The binder covers a patch of strands, one side of a helix and the adjoining loops on a DUF3892 domain-containing protein from Algoriphagus. Every structure and outcome here is computed, and none is measured.

Target sequence: MTRLRILCCKKFQDSEQKIEITQVGGVNARGEKWAISTKDAVHGIQNGDYEFYIVHEFQELEVLVSEDPEKHLFARGLGYLHNLLEDLPDCP

Starting nanobody, the first lead: EVQLVESGGGLVQAGGSLRLSCAASGRTSSIMLSGWFRQAPGKERTFVARIDSPSGSTYYADSVKGRFTISRDNAKNTVYLQMNSLKPEDTAIYYCAARGFSDRSKDFTYWGQGTQVTVSS

Folding the sequences together gives this model.
């Protein structure tokens, strides 16, 4: 299982002001920029091919897939109530 | 969905080099694994090399380690196999293969038509 750090995401805000993360990205161990859709990241996690994490306040937080039928990526912890993926910068 | 086209095959003398290319088209952003396989006459197709996305990790069959290098150019949606120090036993049809994130099977699902590599002594 390959473990990668997410450094950025692409966000979309619908008419109800709900933030949806549509893409995640980063830089791999070879220094290469990468970006994949949320759906592909969900498949990678659920098929056991990849683990993703973020670093927030010097701590690694695992990126998880939501239990609801509309699968979403999230990272929570450190006392925050919101999805910490939303705090990442936009992918270039 | 995903189409793969190999190029760069040909006839080369032992000790020589060739670079194979595999151009991908279609839903290329969904490719998780890309690789090369080869099939010599009368033999089963065998693994040569693999490069994973998004990690960039590479893997090689023991018979080609140190001689072959897999690489990619994401801007061109192309994967390369640099083959150095070629031997007559490297003679085969070389196939490019790929697997997507959503594929349940651990097998490669997309295959090119192959390119012939012939190494003369």
């Amino acid at each position: 299982m390959t473990r990668l750090r997410i450094l950025c995401c692409k966000k979309f805000q619908d008419s109800e002001q709900k933030i949806e993360i549509t893409q995640v990205g980063g830089v791999n161990a070879r220094g290469e920029k990468w970006a994949i859709s949320t759906k592909d990241a969900v498949h990678g996690i659920q098929n056991g091919d990849y683990e993703f994490y973020i670093v927030h306040e010097f701590q690694e937080l695992e990126v998880l897939v939501s239990e609801d039928p509309e699968k979403h990526l999230f990272a929570r912890g450190l006392g925050y109530l919101h999805n910490l993926l939303e705090d990442l910068p936009d992918c270039p | 969905e995903v189409q793969l086209v190999e190029s760069g095959g040909g006839l080369v003398q032992a000790g020589g080099s060739l670079r194979l290319s595999c151009a991908a088209s279609g839903r290329t952003s969904s490719i998780m694994l890309s690789g090369w396989f080869r099939q010599a006459p009368g033999k089963e197709r065998t693994f040569v090399a693999r490069i994973d996305s998004p990690s960039g990790s590479t893997y090689y069959a023991d018979s080609v380690k140190g001689r072959f290098t897999i690489s990619r150019d994401n801007a061109k949606n192309t994967v390369y196999l640099q083959m150095n120090s070629l031997k007559p036993e490297d003679t085969a049809i070389y196939y490019c293969a790929a697997r997507g994130f959503s594929d349940r099977s651990k097998d490669f699902t997309y295959w090119g038509q192959g390119t012939q590599v012939t190494v003369s002594s």

Both chains are numbered sequentially, without an antibody numbering scheme. All replacements are in the binder, and each mutant is built on and compared with the current lead.

## Positions 54, 56 and 99

Should I expect proline 54 to phenylalanine, glycine 56 to asparagine and arginine 99 to tyrosine to leave binding intact? No, it is predicted to worsen greatly, with no reliable pose. In the current lead, Pro54 rests against the target's Leu4, Trp34 and Tyr50, Gly56's backbone bonds to its Arg30, and Arg99 pairs with its Asp49. Crowding or the lost charge could be responsible.

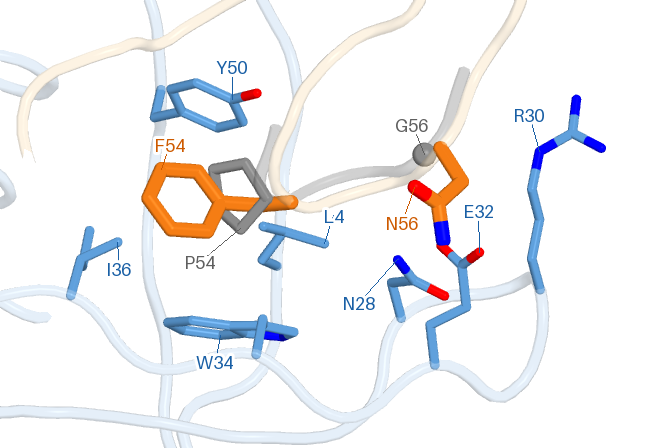
Proline 54 to phenylalanine and glycine 56 to asparagine, overlaid on the earlier pose near the target's Trp34 and Arg30, with old side chains gray, new ones orange and target residues blue. The close-ups each come from a single predicted structure, whose polar contacts are dashed; the text follows the consensus of the predictions, so the two can differ.

## Positions 57 and 103

Might serine 57 to aspartate with aspartate 103 to serine bind more poorly? No, it should bind better, and it becomes the current lead. Position 57 goes from grazing the target's Arg30 to grazing its Thr2, while 103 stays marginal at its Asn47. Binder Ser55 gains contact with target Tyr50. Moving the negative charge may help, but neither replacement is isolated.

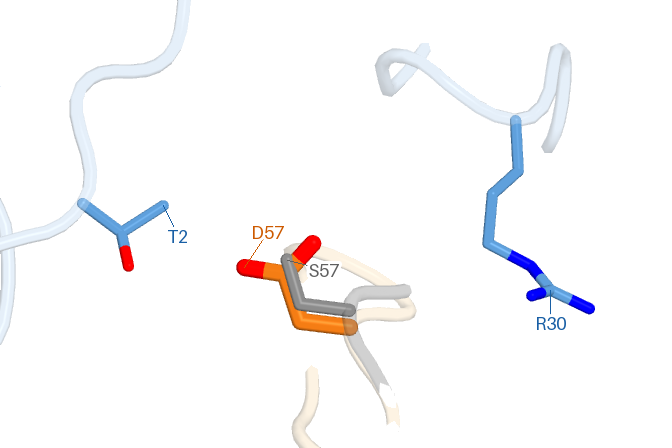
Serine 57 to aspartate, with the target's Thr2 and Arg30.

## Positions 54, 56 and 101

Good or bad for predicted binding: proline 54 to leucine, glycine 56 to tyrosine and phenylalanine 101 to lysine? Very bad. Leu54 adds the target's Ile36, and Tyr56 lies against its Arg30 and Glu32. However, Lys101 loses phenylalanine's contact with target Tyr50 and the backbone bond to Asn47, and binder Ser30 releases target Asp40. Lysine's charge may suit this partly nonpolar site poorly.

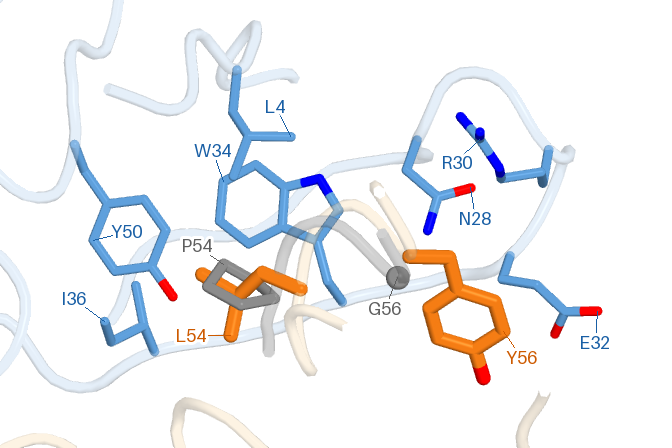
Proline 54 to leucine and glycine 56 to tyrosine, with the target's Arg30, Glu32 and Ile36.

## Positions 102 and 103

Would serine 102 to glutamine and serine 103 to leucine change binding? Yes, much for the worse in the model, which finds no dependable pose. These CDR3 serines sit by His43 and Asn47 on the target's helix, where larger side chains may not fit.

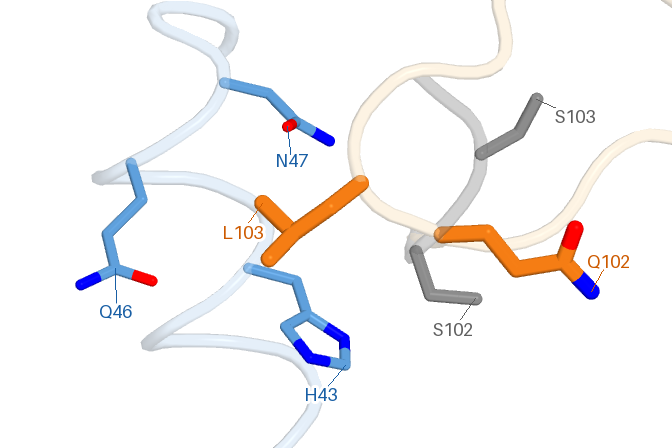
Serine 102 to glutamine and serine 103 to leucine, with the target's His43 and Asn47.

## Positions 29 and 54

Might serine 29 to glycine with proline 54 to lysine weaken binding? Yes, poorer binding is expected. Position 29 remains peripheral. Lys54 bonds to the backbone of target Ala35 but gives up Leu4, and binder Ser30 loses target Asp40. A new salt bridge from binder Lys106 to target Asp49 apparently cannot compensate.

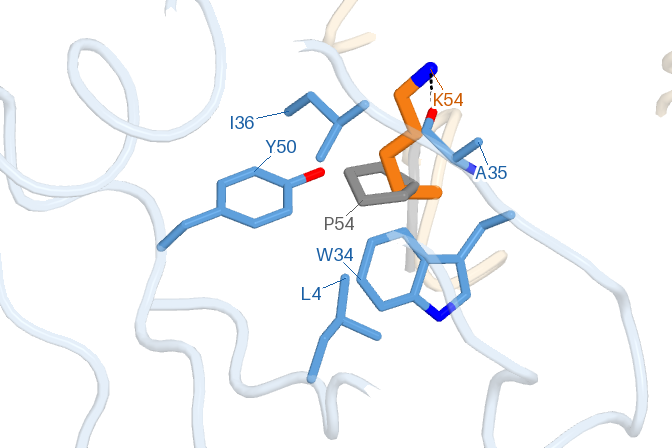
Proline 54 to lysine, with the target's Leu4, Trp34 and Ala35.

## Position 100

Is glycine 100 to leucine good or bad for predicted binding? Good, and this mutant becomes the current lead. Neither residue touches the target steadily, so contacts do not explain the gain. Replacing flexible glycine may steady CDR3.

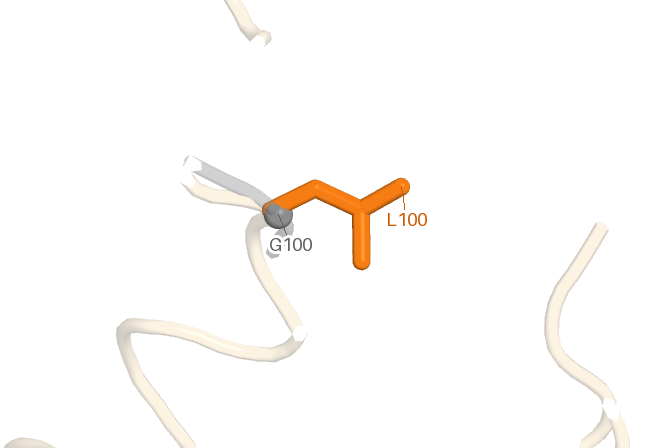
Glycine 100 to leucine, with no target residue close enough to draw.

## Positions 55 and 101

Should I expect binding to survive serine 55 to lysine and phenylalanine 101 to asparagine unchanged? No, it is predicted to be far worse, and no convincing pose emerges. Ser55 bonds to the target's Asn28 and Tyr50, while Phe101 covers its Ile36, Asp40 and Tyr50. Lysine may crowd the first site, and small, polar asparagine may underfill the second.

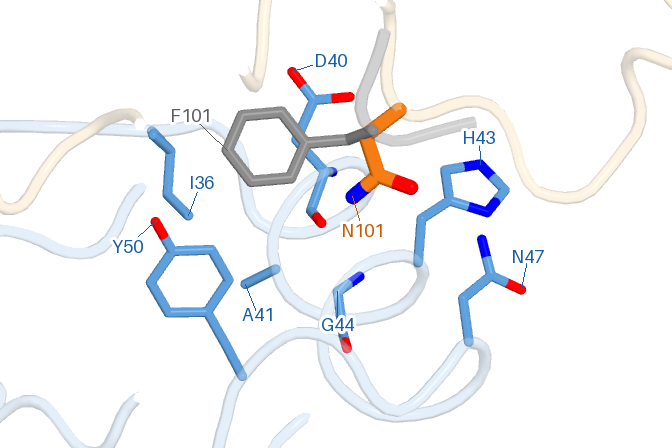
Phenylalanine 101 to asparagine, overlaid on the earlier pose beside the target's Ile36, Asp40 and Tyr50.

## Position 30

Might serine 30 to arginine bind more poorly? Yes, much poorer binding is expected. This CDR1 position trades its hydrogen bond to target Asp40 for a salt bridge, but binder Ser103 loses a backbone bond to target Asn47. The charges match, yet the long side chain may shift the binder along the helix.

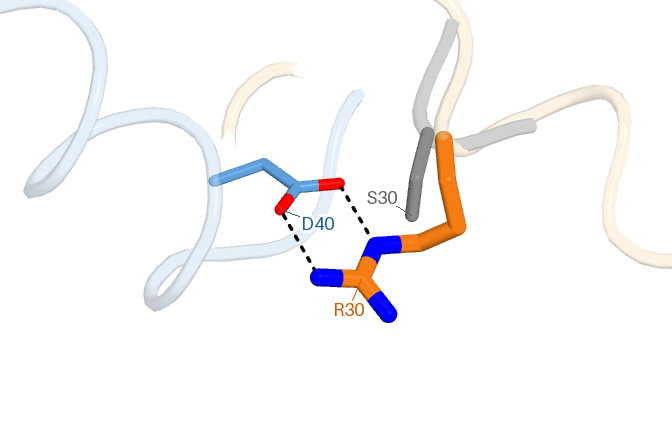
Serine 30 to arginine, with the target's Asp40.

## Positions 29, 56 and 57

Good or bad for modelled binding: serine 29 to leucine, glycine 56 to arginine and aspartate 57 to asparagine? Very bad, with no trustworthy pose. Positions 29 and 57 only brush the target, but Gly56's backbone bonds to its Arg30. Adding positive charge and removing negative charge near that arginine may cause repulsion.

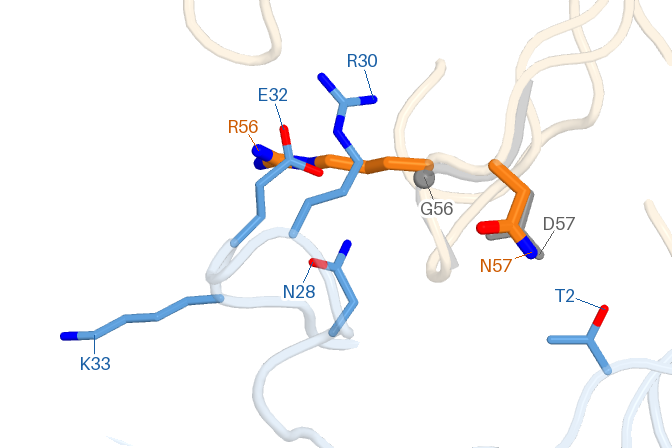
Glycine 56 to arginine and aspartate 57 to asparagine, overlaid on the earlier pose near the target's Arg30 and Glu32.

## Positions 34, 54 and 105

Should I expect serine 34 to threonine, proline 54 to leucine and serine 105 to threonine to change binding? Yes, for the better, and on that prediction this becomes the current lead. Leu54 keeps proline's contacts and reaches the target's Ile36 and Phe52. Binder Asp52 takes over from Ser53 and Ser55 at target Tyr50. Fuller hydrophobic packing is a plausible cause, although the threonines, without steady target contacts, may contribute indirectly.

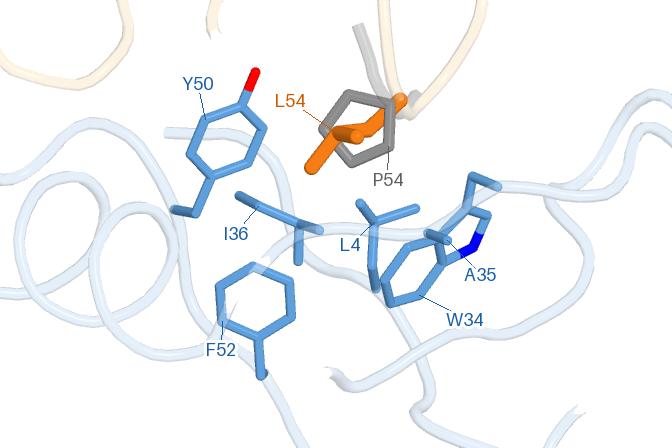
Proline 54 to leucine, with the target's Leu4, Trp34, Ile36, Tyr50 and Phe52.

## Position 55

Might serine 55 to asparagine weaken binding? Yes, weaker binding is predicted. Asn55 keeps the backbone bonds to the target's Asn28 and Arg30 and adds a hydrogen bond to its Thr2. The added contact leaves the decline unexplained.

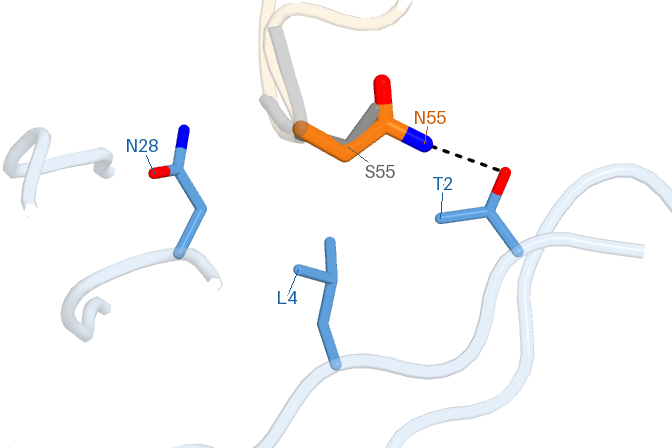
Serine 55 to asparagine, with the target's Thr2 and Asn28.

## Positions 29, 55 and 102

Good or bad for predicted binding: serine 29 to arginine, serine 55 to glycine and serine 102 to lysine? Very bad. Arg29 only skims the target's Gln23 and Asp40, Gly55 retains the backbone bonds, and Lys102 still meets its His43. Such similar contacts offer no clear reason.

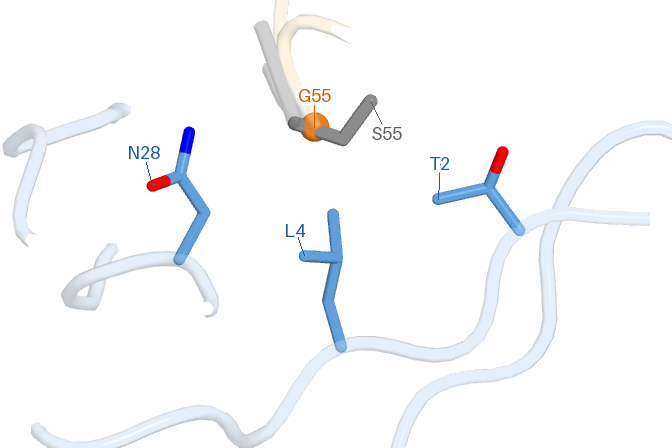
Serine 55 to glycine, with the target's Thr2, Leu4 and Asn28.

## Positions 32 and 102

Would methionine 32 to histidine and serine 102 to leucine leave binding intact? No, a large decline is predicted. His32 stays against the target's Asp49 and Tyr50, adding a hydrogen bond to the latter, and Leu102 extends from its His43 to Lys39. Meanwhile, binder Ser30 and Phe101 lose their bonds to target Asp40 and Asn47, suggesting a poorer fit on the helix.

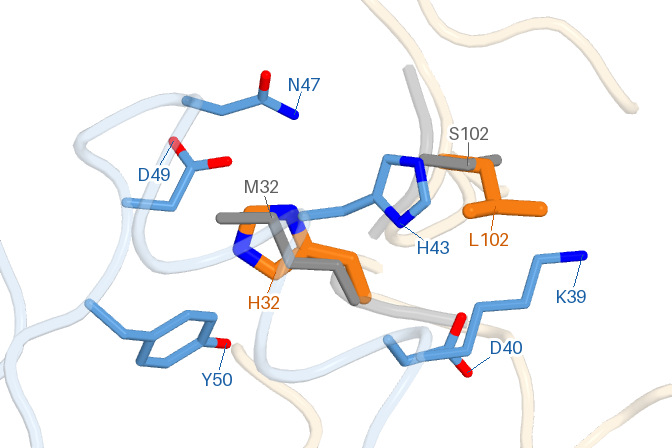
Methionine 32 to histidine and serine 102 to leucine, with the target's Lys39, His43 and Tyr50.

## Position 101

Might phenylalanine 101 to tyrosine bind more poorly? No, predicted binding is similar, and the current lead stays. Either ring covers the target's Ile36, Asp40 and Tyr50, with the backbone bond to Asn47 preserved. The hydroxyl seems tolerated without adding anything.

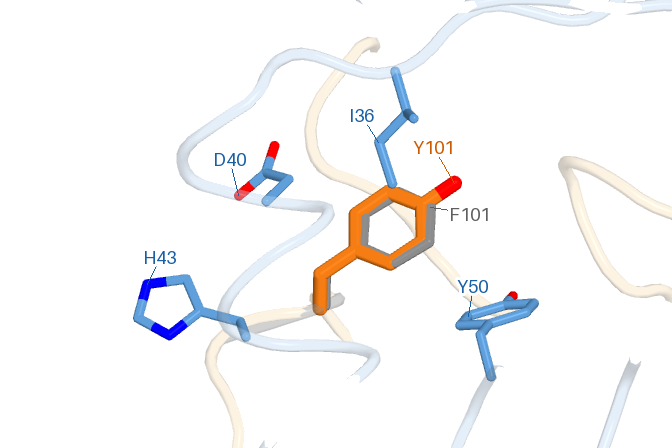
Phenylalanine 101 to tyrosine, with the target's Ile36, Asp40 and Tyr50.

## Positions 101 and 103

Are phenylalanine 101 to valine and serine 103 to proline good or bad for modelled binding? Very bad. Val101 leaves the target's Ile36 and Tyr50, touching its Asp40 and His43. Pro103 also meets His43, and both positions lose their backbone bonds to target Asn47, which binder Ser102 and Lys106 now engage. Valine is probably too short, and proline has no backbone hydrogen to donate.

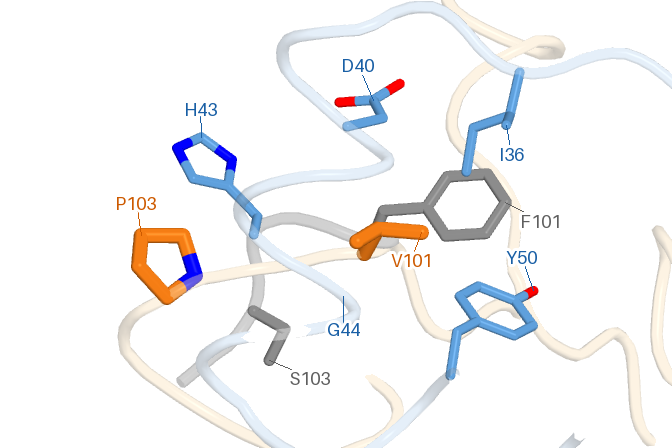
Phenylalanine 101 to valine and serine 103 to proline, with the target's Ile36, His43 and Tyr50.

## Positions 54, 57 and 102

Should I expect leucine 54 to serine, aspartate 57 to glycine and serine 102 to glycine to alter binding? Yes, it is predicted to be far worse, with no credible pose. The replacements remove the side chains that fill the target's hydrophobic patch, now form a salt bridge with its Arg30, and rest on its His43. Any of these losses could matter.

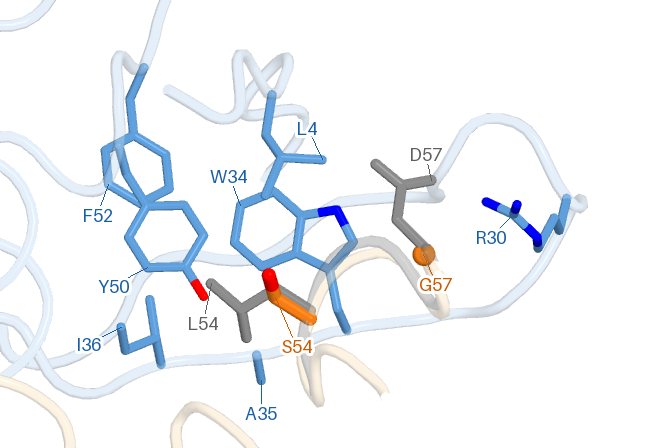
Leucine 54 to serine and aspartate 57 to glycine, overlaid on the earlier pose near the target's Arg30, Trp34 and Phe52.

## Positions 54, 55 and 103

Might leucine 54 to isoleucine, serine 55 to glycine and serine 103 to leucine weaken binding? Yes, much weaker binding is expected. Ile54 and Leu103 keep their predecessors' partners, and the backbone bond to target Arg30 passes from binder position 55 to Gly56. These small shifts do not account for the drop.

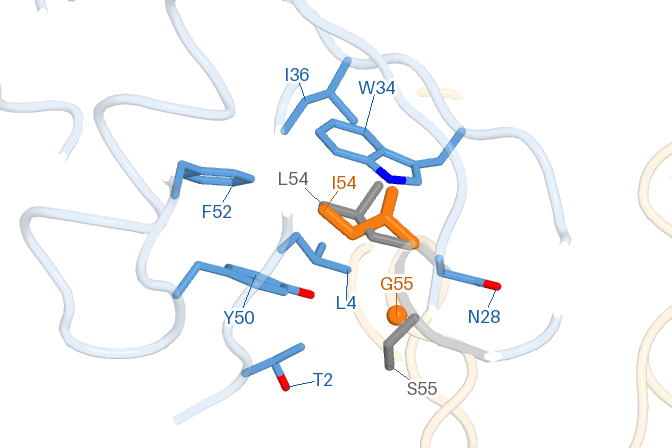
Leucine 54 to isoleucine and serine 55 to glycine, with the target's Leu4, Asn28 and Trp34.

## Position 101

Good or bad for predicted binding: phenylalanine 101 to tryptophan? Very bad. The larger ring adds the target's Gly44 but loses the backbone bond to its Asn47, while binder Ser30 and Ser102 lose target Asp40 and His43. Since tyrosine fits, tryptophan is probably too bulky.

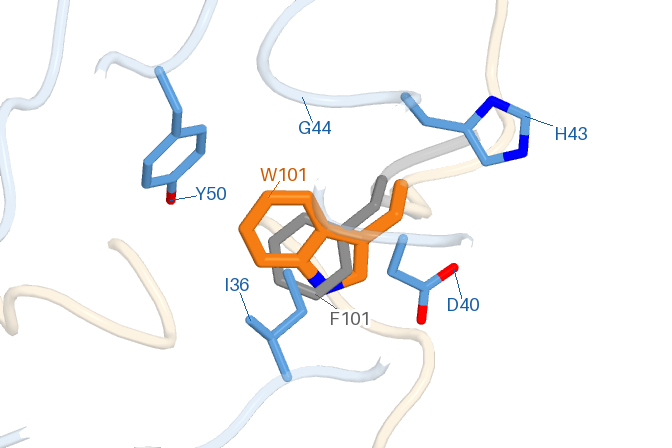
Phenylalanine 101 to tryptophan, with the target's Asp40, His43 and Gly44.

## What the target favors

The best design carries Thr34, Leu54, Asp57, Leu100, Ser103 and Thr105. It is predicted to bind far better than the start, with a confidently modelled interface.

Final sequence: EVQLVESGGGLVQAGGSLRLSCAASGRTSSIMLTGWFRQAPGKERTFVARIDSLSGDTYYADSVKGRFTISRDNAKNTVYLQMNSLKPEDTAIYYCAARLFSSRTKDFTYWGQGTQVTVSS

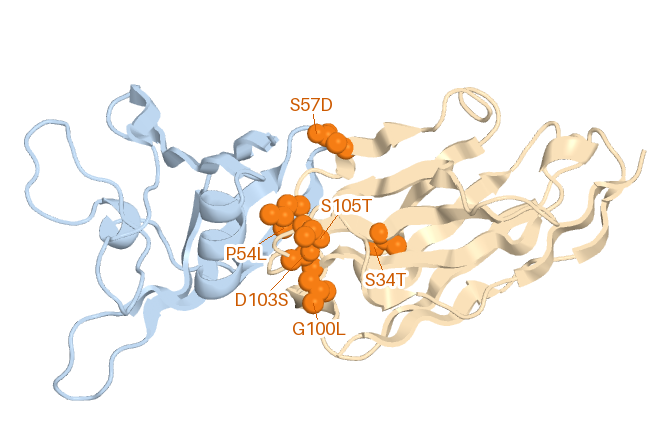
The final complex, with the target pale blue, the binder pale orange and side chains that differ from the start as orange spheres.

The predictions favor two nonpolar anchors: leucine at binder position 54 among the target's Leu4, Trp34, Ile36, Tyr50 and Phe52, and phenylalanine or tyrosine at 101 against its Ile36, Asp40 and Tyr50. Binder Met32 and Asp52 also hold that central Tyr50.

Around these, the models favor serine at 30 for target Asp40, at 55 for backbone bonds to Asn28 and Arg30, and at 102 and 103 along the helix. Binder Asp57, Arg72 and Arg99 complement the target's Arg30, Glu32 and Asp49. Leucine is preferred to glycine at 100 despite making no steady contact.

Single replacements argue against arginine at 30, asparagine at 55 and tryptophan at 101. Combined mutants warn, less conclusively, against lysine or small residues at either anchor and against enlarging 56 or 102. Extra contacts often accompany poorer predictions, especially when bonds to the target's helix are lost.